Q: How can a small helical binder cover a site rich in oily, aromatic side chains while also satisfying its charges, histidines and exposed loop backbone? The target is a DinB superfamily protein.

Its sequence: MTATLQATGRRELHYGNLNDIVTDAESLAAGEYQTLGEWSFGQILEHLAVSLDCSFDGFPFQAPWFLRKLVAPFIKNGFITKPMRAGFKLPANAGALAPGDVSVAEGLAHLKKAVARYETETPNVHHPVFGRMARQEWVSLGLRHAELHMSFVVPVSD

The starting minibinder, of 66 residues: MSPEERLELQIVERILQVLRRAFESGSGDDGSRLFEDVIAEILEVARNNGNEKAAELALMLYYFLI

Predicted structure:
């Protein structure tokens, strides 16, 4: 795991494995931190955990054929291998998508369980946009996704 | 054609324009940028037609990929 600060105040993160996410989250939770975005640290942890669980449990939607056939082939590799972009323009009602109130302790416990599932279960769900995904592709997607969201949680230093 | 088919055609046309621009600029390997542009087009179609299904699709794509 490596971390540096960007000009925006966000961390630039690179996780080597799923356990690095847990280690980073435990370190932040043990000290003082601040969040730079709209979500709390607990909400971030819950979102990451739910996303990891979906690789085993399925997603509550399926993308239409034109996204799966026309768009997915051109974006999949970037989502797996490259940093995800921050600063997406949010839909007007995107606030409704935020996870409910989740404490840091609750979100971290859920994240630990979701990461541990990768040791005992095989992700075999079709991704709603990318279709069939190898285990390594699921892991890489999870790492890039966590790097984005955890970049908004910054230790407070005085 | 049905309202659903009409909506699908509008979305597909806009997506094809996004893909064409990405290929013309040589930036087709920036997956996050391309995805952001696709979501923006779906949202614009939803806004122009008052269509809840298109808006829901954009929200689901955003939440589960970002």
């Amino acid at each position: 795991m490596t971390a540096t600060l960007q000009a925006t105040g966000r961390r630039e993160l690179h996780y080597g494995n799923l356990n690095d996410i847990v280690t980073d989250a435990e370190s932040l939770a043990a000290g003082e931190y601040q969040t730079l975005g709209e979500w709390s640290f607990g909400q971030i942890l819950e979102h990451l955990a739910v996303s990891l669980d979906c690789s085993f449990d399925g997603f509550p939607f399926q993308a239409p054929w034109f996204l799966r056939k026309l768009v997915a082939p051109f974006i999949k590799n970037g989502f797996i291998t490259k940093p995800m972009r921050a600063g997406f323009k949010l839909p007007a009602n995107a606030g409704a998508l935020a996870p409910g109130d989740v404490s840091v302790a609750e979100g971290l416990a859920h994240l630990k369980k979701a990461v541990a599932r990768y040791e005992t279960e095989t992700p075999n769900v079709h991704h709603p946009v990318f279709g069939r995904m190898a285990r390594q592709e699921w892991v890489s997607l999870g790492l890039r996704h966590a790097e984005l969201h955890m970049s908004f949680v910054v230790p407070v230093s005085d | 054609m049905s309202p659903e088919e009409r909506l699908e055609l509008q979305i597909v046309e806009r997506i094809l324009q996004v893909l064409r621009r990405a290929f013309e600029s040589g930036s087709g390997d920036d997956g996050s940028r391309l995805f952001e542009d696709v979501i923006a087009e779906i949202l614009e179609v939803a806004r122009n037609n008052g269509n809840e299904k298109a808006a829901e699709l954009a929200l689901m794509l955003y939440y589960f990929l970002i």

A: The binder brings three helices to the site. All structures and effects here come from computation, with no experimental measurement. Each trial mutates the incumbent, the best binder so far.

Q: What happens with glycine 31 to arginine and methionine 60 to tryptophan?

A: The design ranks far worse than the start. Arg31 hydrogen-bonds to the backbone of target Phe74 and Trp60 reaches target Leu97, but binder Ile66 leaves target Phe79. The added bulk may disturb the fit, though neither mutation is isolated.

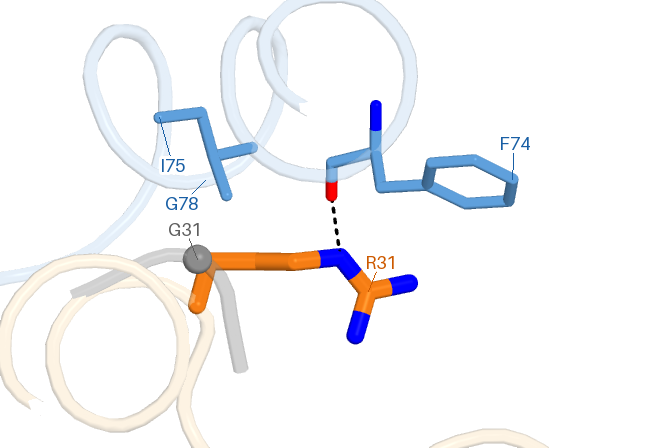
Glycine 31 to arginine near target Phe74, Ile75 and Gly78, with the old residue gray, the new orange and the target blue. The close-ups each come from a single predicted structure, whose polar contacts are dashed; the text goes by what most predictions agree on, which may be fewer bonds.

Q: And leucine 34 to phenylalanine with leucine 65 to alanine?

A: Predicted binding is much weaker. Phe34 trades target Phe74 for Val71. Leu65 rests against target Phe79, His127 and Val129, whereas Ala65 hardly reaches the surface, probably leaving a gap.

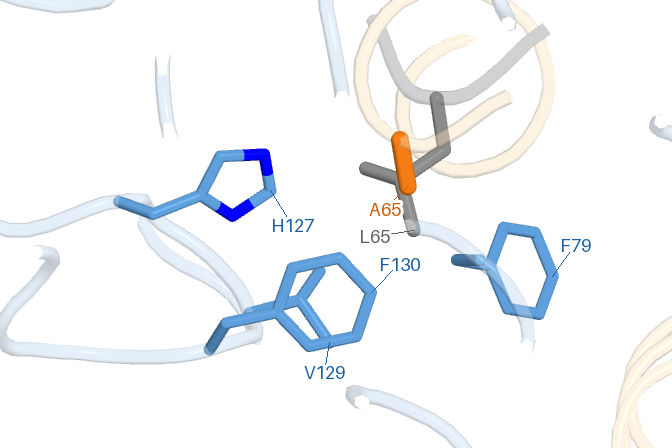
Leucine 65 to alanine beside target Phe79, His127 and Val129.

Q: What about phenylalanine 35 to valine?

A: It ranks worse. Valine, in the second helix, keeps target Ile75 and Phe79 but loses Phe88, and several third-helix contacts go too. The larger ring seems to fill this hydrophobic patch better.

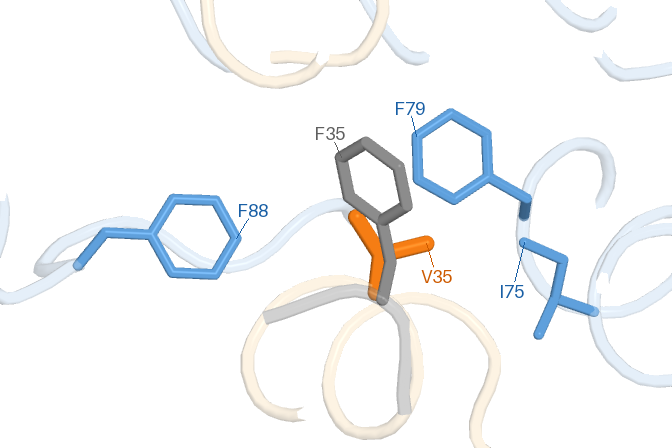
Phenylalanine 35 to valine among target Ile75, Phe79 and Phe88.

Q: How does tyrosine 63 to histidine fare?

A: It ranks better and becomes the incumbent. Tyr63, in the third helix, lies against target His47 and Leu97. Histidine meets target Trp39 and Leu97 and hydrogen-bonds to the latter's backbone, suggesting that a compact polar ring suits this spot. Binder Glu36 also gains a backbone bond to target Phe88.

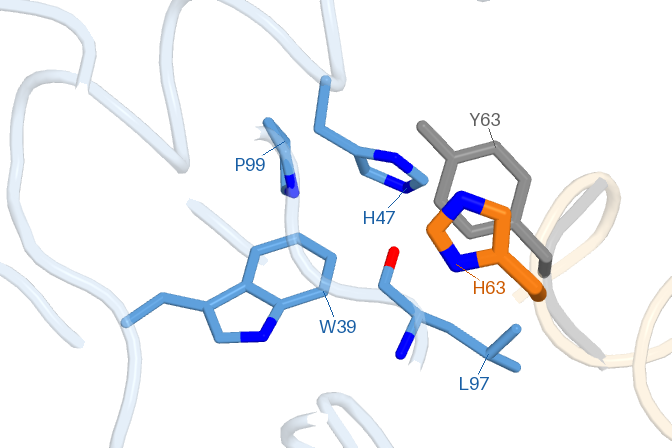
Tyrosine 63 to histidine with target Trp39, His47 and Leu97.

Q: Glycine 31 to leucine, together with tyrosine 62 to serine?

A: That pair ranks far worse. Leu31 finds no lasting partner, and Ser62 gives up the tyrosine's packing against target Leu90. Either the missing ring or bulk at binder position 31 could be responsible.

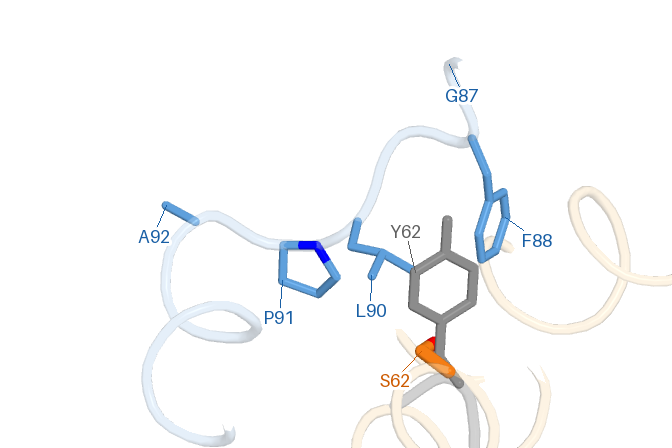
Tyrosine 62 to serine near target Phe88 and Leu90.

Q: What of isoleucine 11 to leucine and phenylalanine 35 to arginine?

A: Predicted binding is far weaker. Arg35 bonds to the backbone of target Gly78, Lys82 and Pro83, but the binder shifts, and its Glu8 and Leu11 lose target Phe66. The new bonds may not repay placing a charge in an oily patch.

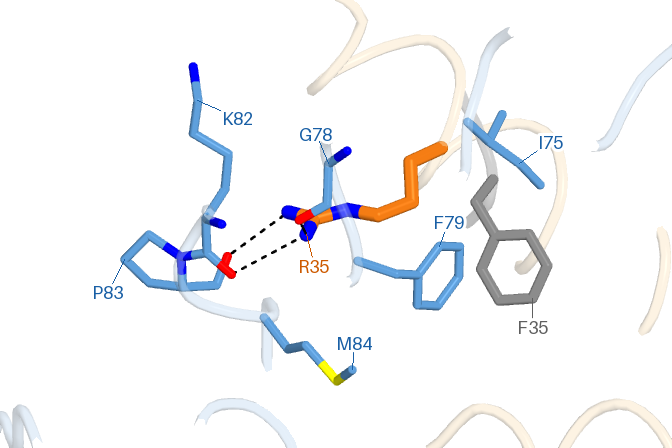
Phenylalanine 35 to arginine near target Gly78, Phe79 and Lys82, with the old binder overlaid on the new pose.

Q: And phenylalanine 35 to histidine with leucine 43 to lysine?

A: This ranks far worse. Phe35 covers target Ile75 and Phe79, while Leu43 grazes target Leu90. Both replacements are more polar, but the variant cannot be placed reliably, so its contacts offer no explanation.

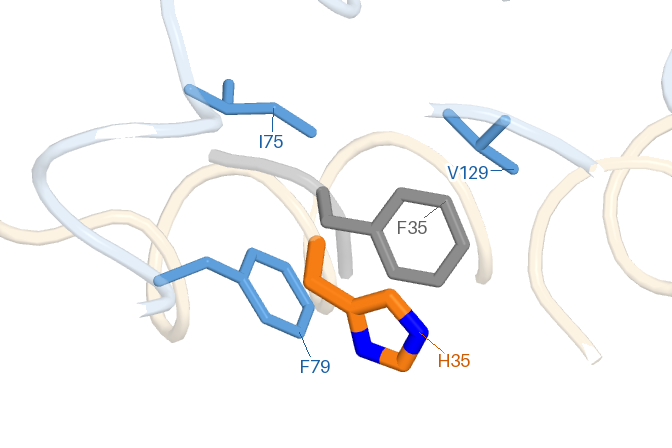
Phenylalanine 35 to histidine, overlaid on the earlier pose, near target Ile75, Phe79 and Val129.

Q: What does valine 12 to tryptophan do?

A: It makes predicted binding much weaker. Val12, in the first helix, sits against target Trp65 and Phe66. Tryptophan meets target Phe66 and Leu70, while binder Glu8 loses target Trp65 and binder Ile15 loses target Val71. The large ring apparently displaces its neighbors.

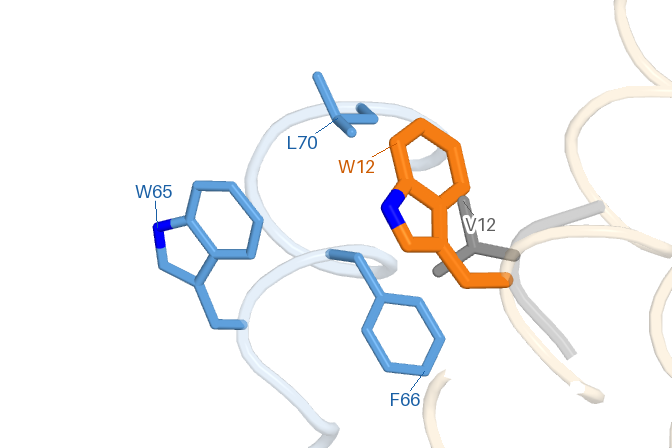
Valine 12 to tryptophan beside target Trp65, Phe66 and Leu70.

Q: Glutamate 8 to tyrosine?

A: The variant ranks worse. Tyrosine still touches target Phe66 but loses the glutamate's packing and hydrogen bond with target Trp65. A carboxylate is probably the better partner there.

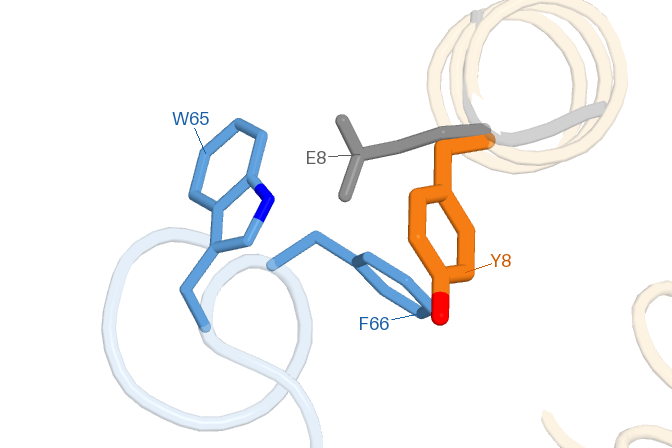
Glutamate 8 to tyrosine with target Trp65 and Phe66.

Q: How about glycine 28 to methionine and methionine 60 to glutamine?

A: Predicted binding is stronger, and both mutations join the incumbent. From a binder loop, Met28 covers target Phe74, which glycine only brushes. Binder position 60 moves its packing from target Phe61 to Leu97. Covering Phe74 plausibly helps, but the effects cannot be separated.

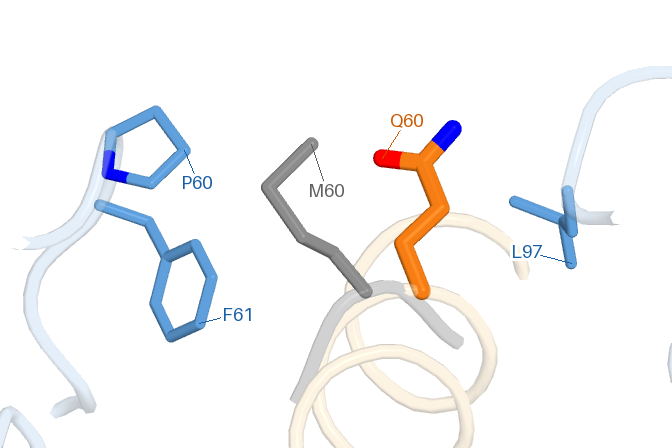
Methionine 60 to glutamine near target Pro60, Phe61 and Leu97.

Q: And leucine 59 to glutamate with leucine 61 to isoleucine?

A: The pair ranks better and is carried forward. Ile61 keeps target Phe61 and Ala63 and adds Leu67, while Glu59 relinquishes target Leu90 and Pro91. Binder Glu36 gains a backbone bond to that Leu90. Either isoleucine's shape or a resettled target loop might account for the gain.

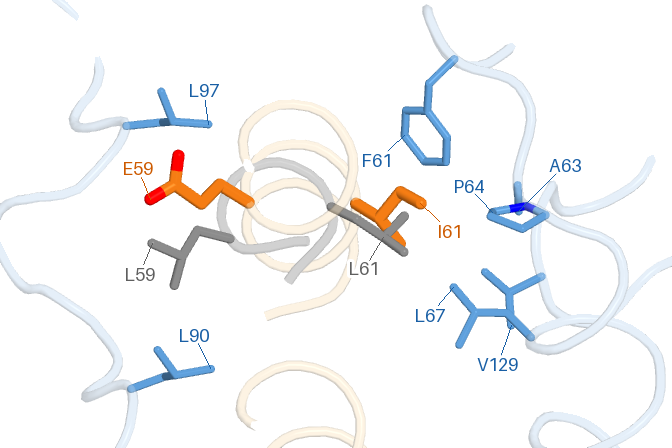
Leucine 61 to isoleucine and leucine 59 to glutamate, with target Phe61, Ala63, Leu67 and Leu90.

Q: What comes of phenylalanine 64 to tyrosine?

A: It ranks worse. Both rings contact target Cys54, Phe59, Pro60 and Phe61, so the local contacts do not explain it. The hydroxyl may be costly to bury, and binder Glu36 loses bonds to the target backbone.

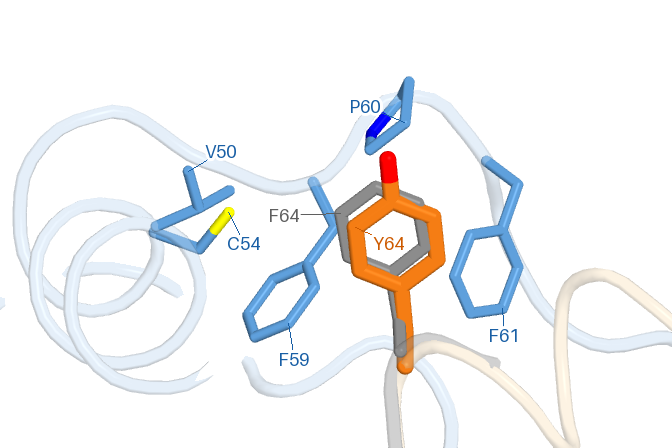
Phenylalanine 64 to tyrosine among target Cys54, Phe59, Pro60 and Phe61.

Q: Alanine 40 to valine, plus phenylalanine 64 to valine?

A: Weaker binding is predicted. Binder position 40 switches from target Lys89 to Phe88. Val64 retains target Phe59 and Phe61 but loses Cys54 and Pro60, perhaps underfilling the pocket.

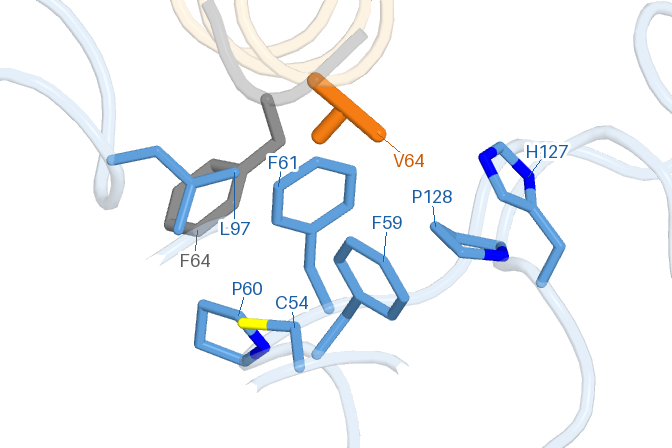
Phenylalanine 64 to valine near target Cys54, Phe59, Pro60 and Phe61.

Q: What about aspartate 37 to glutamate?

A: The ranking is essentially unchanged, and the incumbent stays. The longer side chain loses the salt bridge to target Lys89, which suggests that this bridge contributes little.

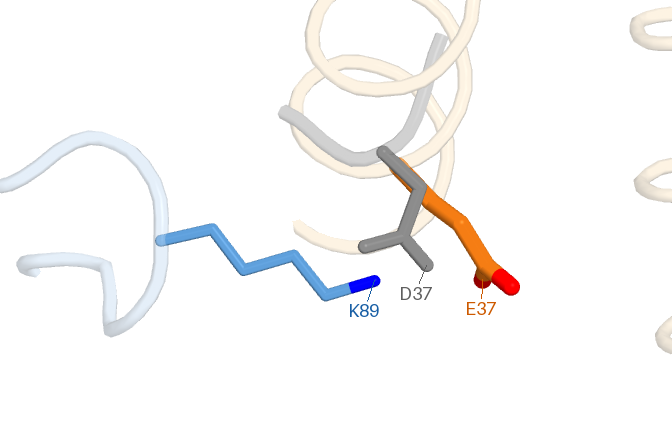
Aspartate 37 to glutamate beside target Lys89.

Q: And aspartate 30 to valine with alanine 40 to leucine?

A: They rank about level with the incumbent and are not kept. Val30 forfeits a salt bridge to target Arg85, while Leu40 extends the packing from target Lys89 to Leu90 as well. These changes may cancel, or both may be minor.

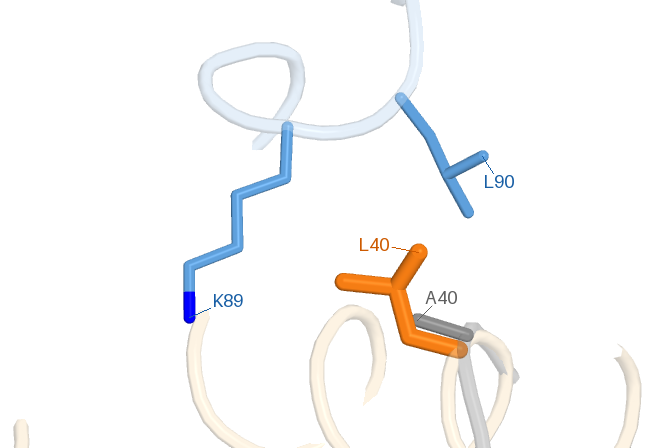
Alanine 40 to leucine with target Lys89 and Leu90.

Q: How do glutamate 8 to isoleucine and isoleucine 15 to glutamate fare?

A: They rank far worse. Ile8 lacks the hydrogen bond to target Trp65, Glu15 abandons target Phe66 and Val71, and the binder shifts. Moving the charge along the helix probably mismatches both spots.

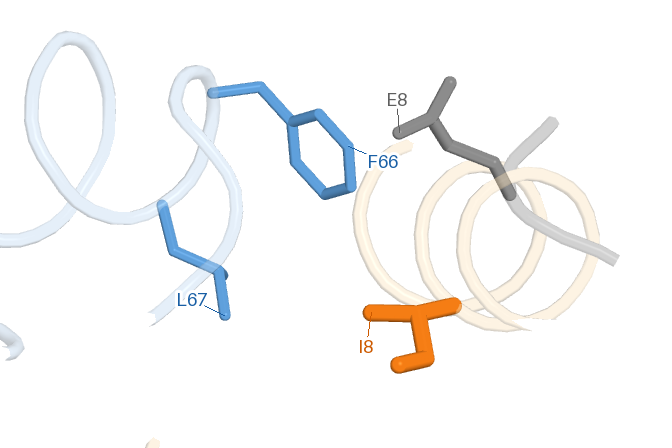
Glutamate 8 to isoleucine near target Phe66 and Leu67, with the old binder overlaid on the new pose.

Q: Aspartate 29 to glycine with isoleucine 66 to phenylalanine?

A: Predicted binding is weaker. Gly29 replaces a salt bridge to target Lys82 with a backbone hydrogen bond. The backbone of binder Phe66 still bonds to target His145 and His149 but loses His47, and its side chain trades target Ala92 for Met84. Either mutation could carry the cost.

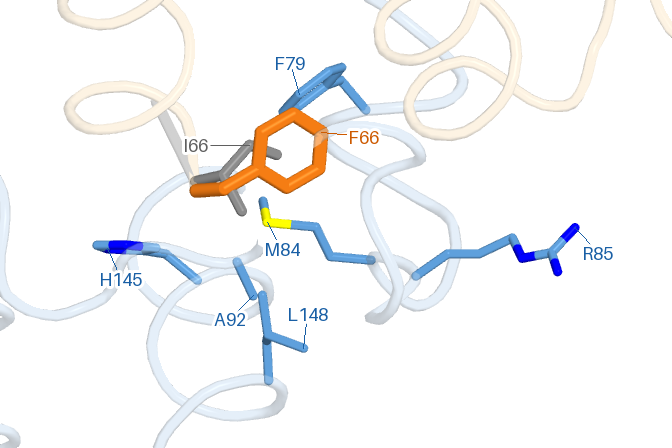
Isoleucine 66 to phenylalanine near target Phe79, Met84, Ala92 and His145.

Q: Which design is best overall?

A: The one combining glycine 28 to methionine, leucine 59 to glutamate, methionine 60 to glutamine, leucine 61 to isoleucine and tyrosine 63 to histidine. It ranks far better than the start, with a confidently predicted interface.

Its sequence: MSPEERLELQIVERILQVLRRAFESGSMDDGSRLFEDVIAEILEVARNNGNEKAAELAEQIYHFLI

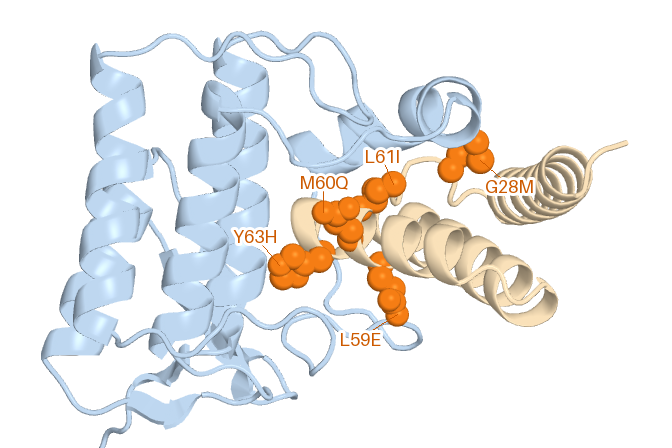
The final complex, with the target pale blue, the binder pale orange and the mutated side chains as orange spheres.

Q: What does this target want from a binder?

A: The predictions favor closely fitted hydrophobic side chains: Val12 and Ile15 around target Phe66, Phe35 on target Ile75 and Phe79, and Phe64 beside target Phe59 and Phe61. Binder Met28, Ile61, Tyr62, Leu65 and Ile66 also appear useful, though their evidence, like that for Ile15, comes from paired mutations.

Polar groups are favored where they have a hydrogen-bonding partner: Glu8 with target Trp65, His63 with the backbone of target Leu97, and probably Glu36 with the target backbone from Phe88 to Leu90. The salt bridges from binder Asp30 and Asp37 seem less important.

On the binder, the predictions disfavor a large ring at 12, valine at 35 and a hydroxyl on the ring at 64. Paired trials also caution against bulk at 31, polar residues at 15 or 35, and small side chains at 62, 64 or 65.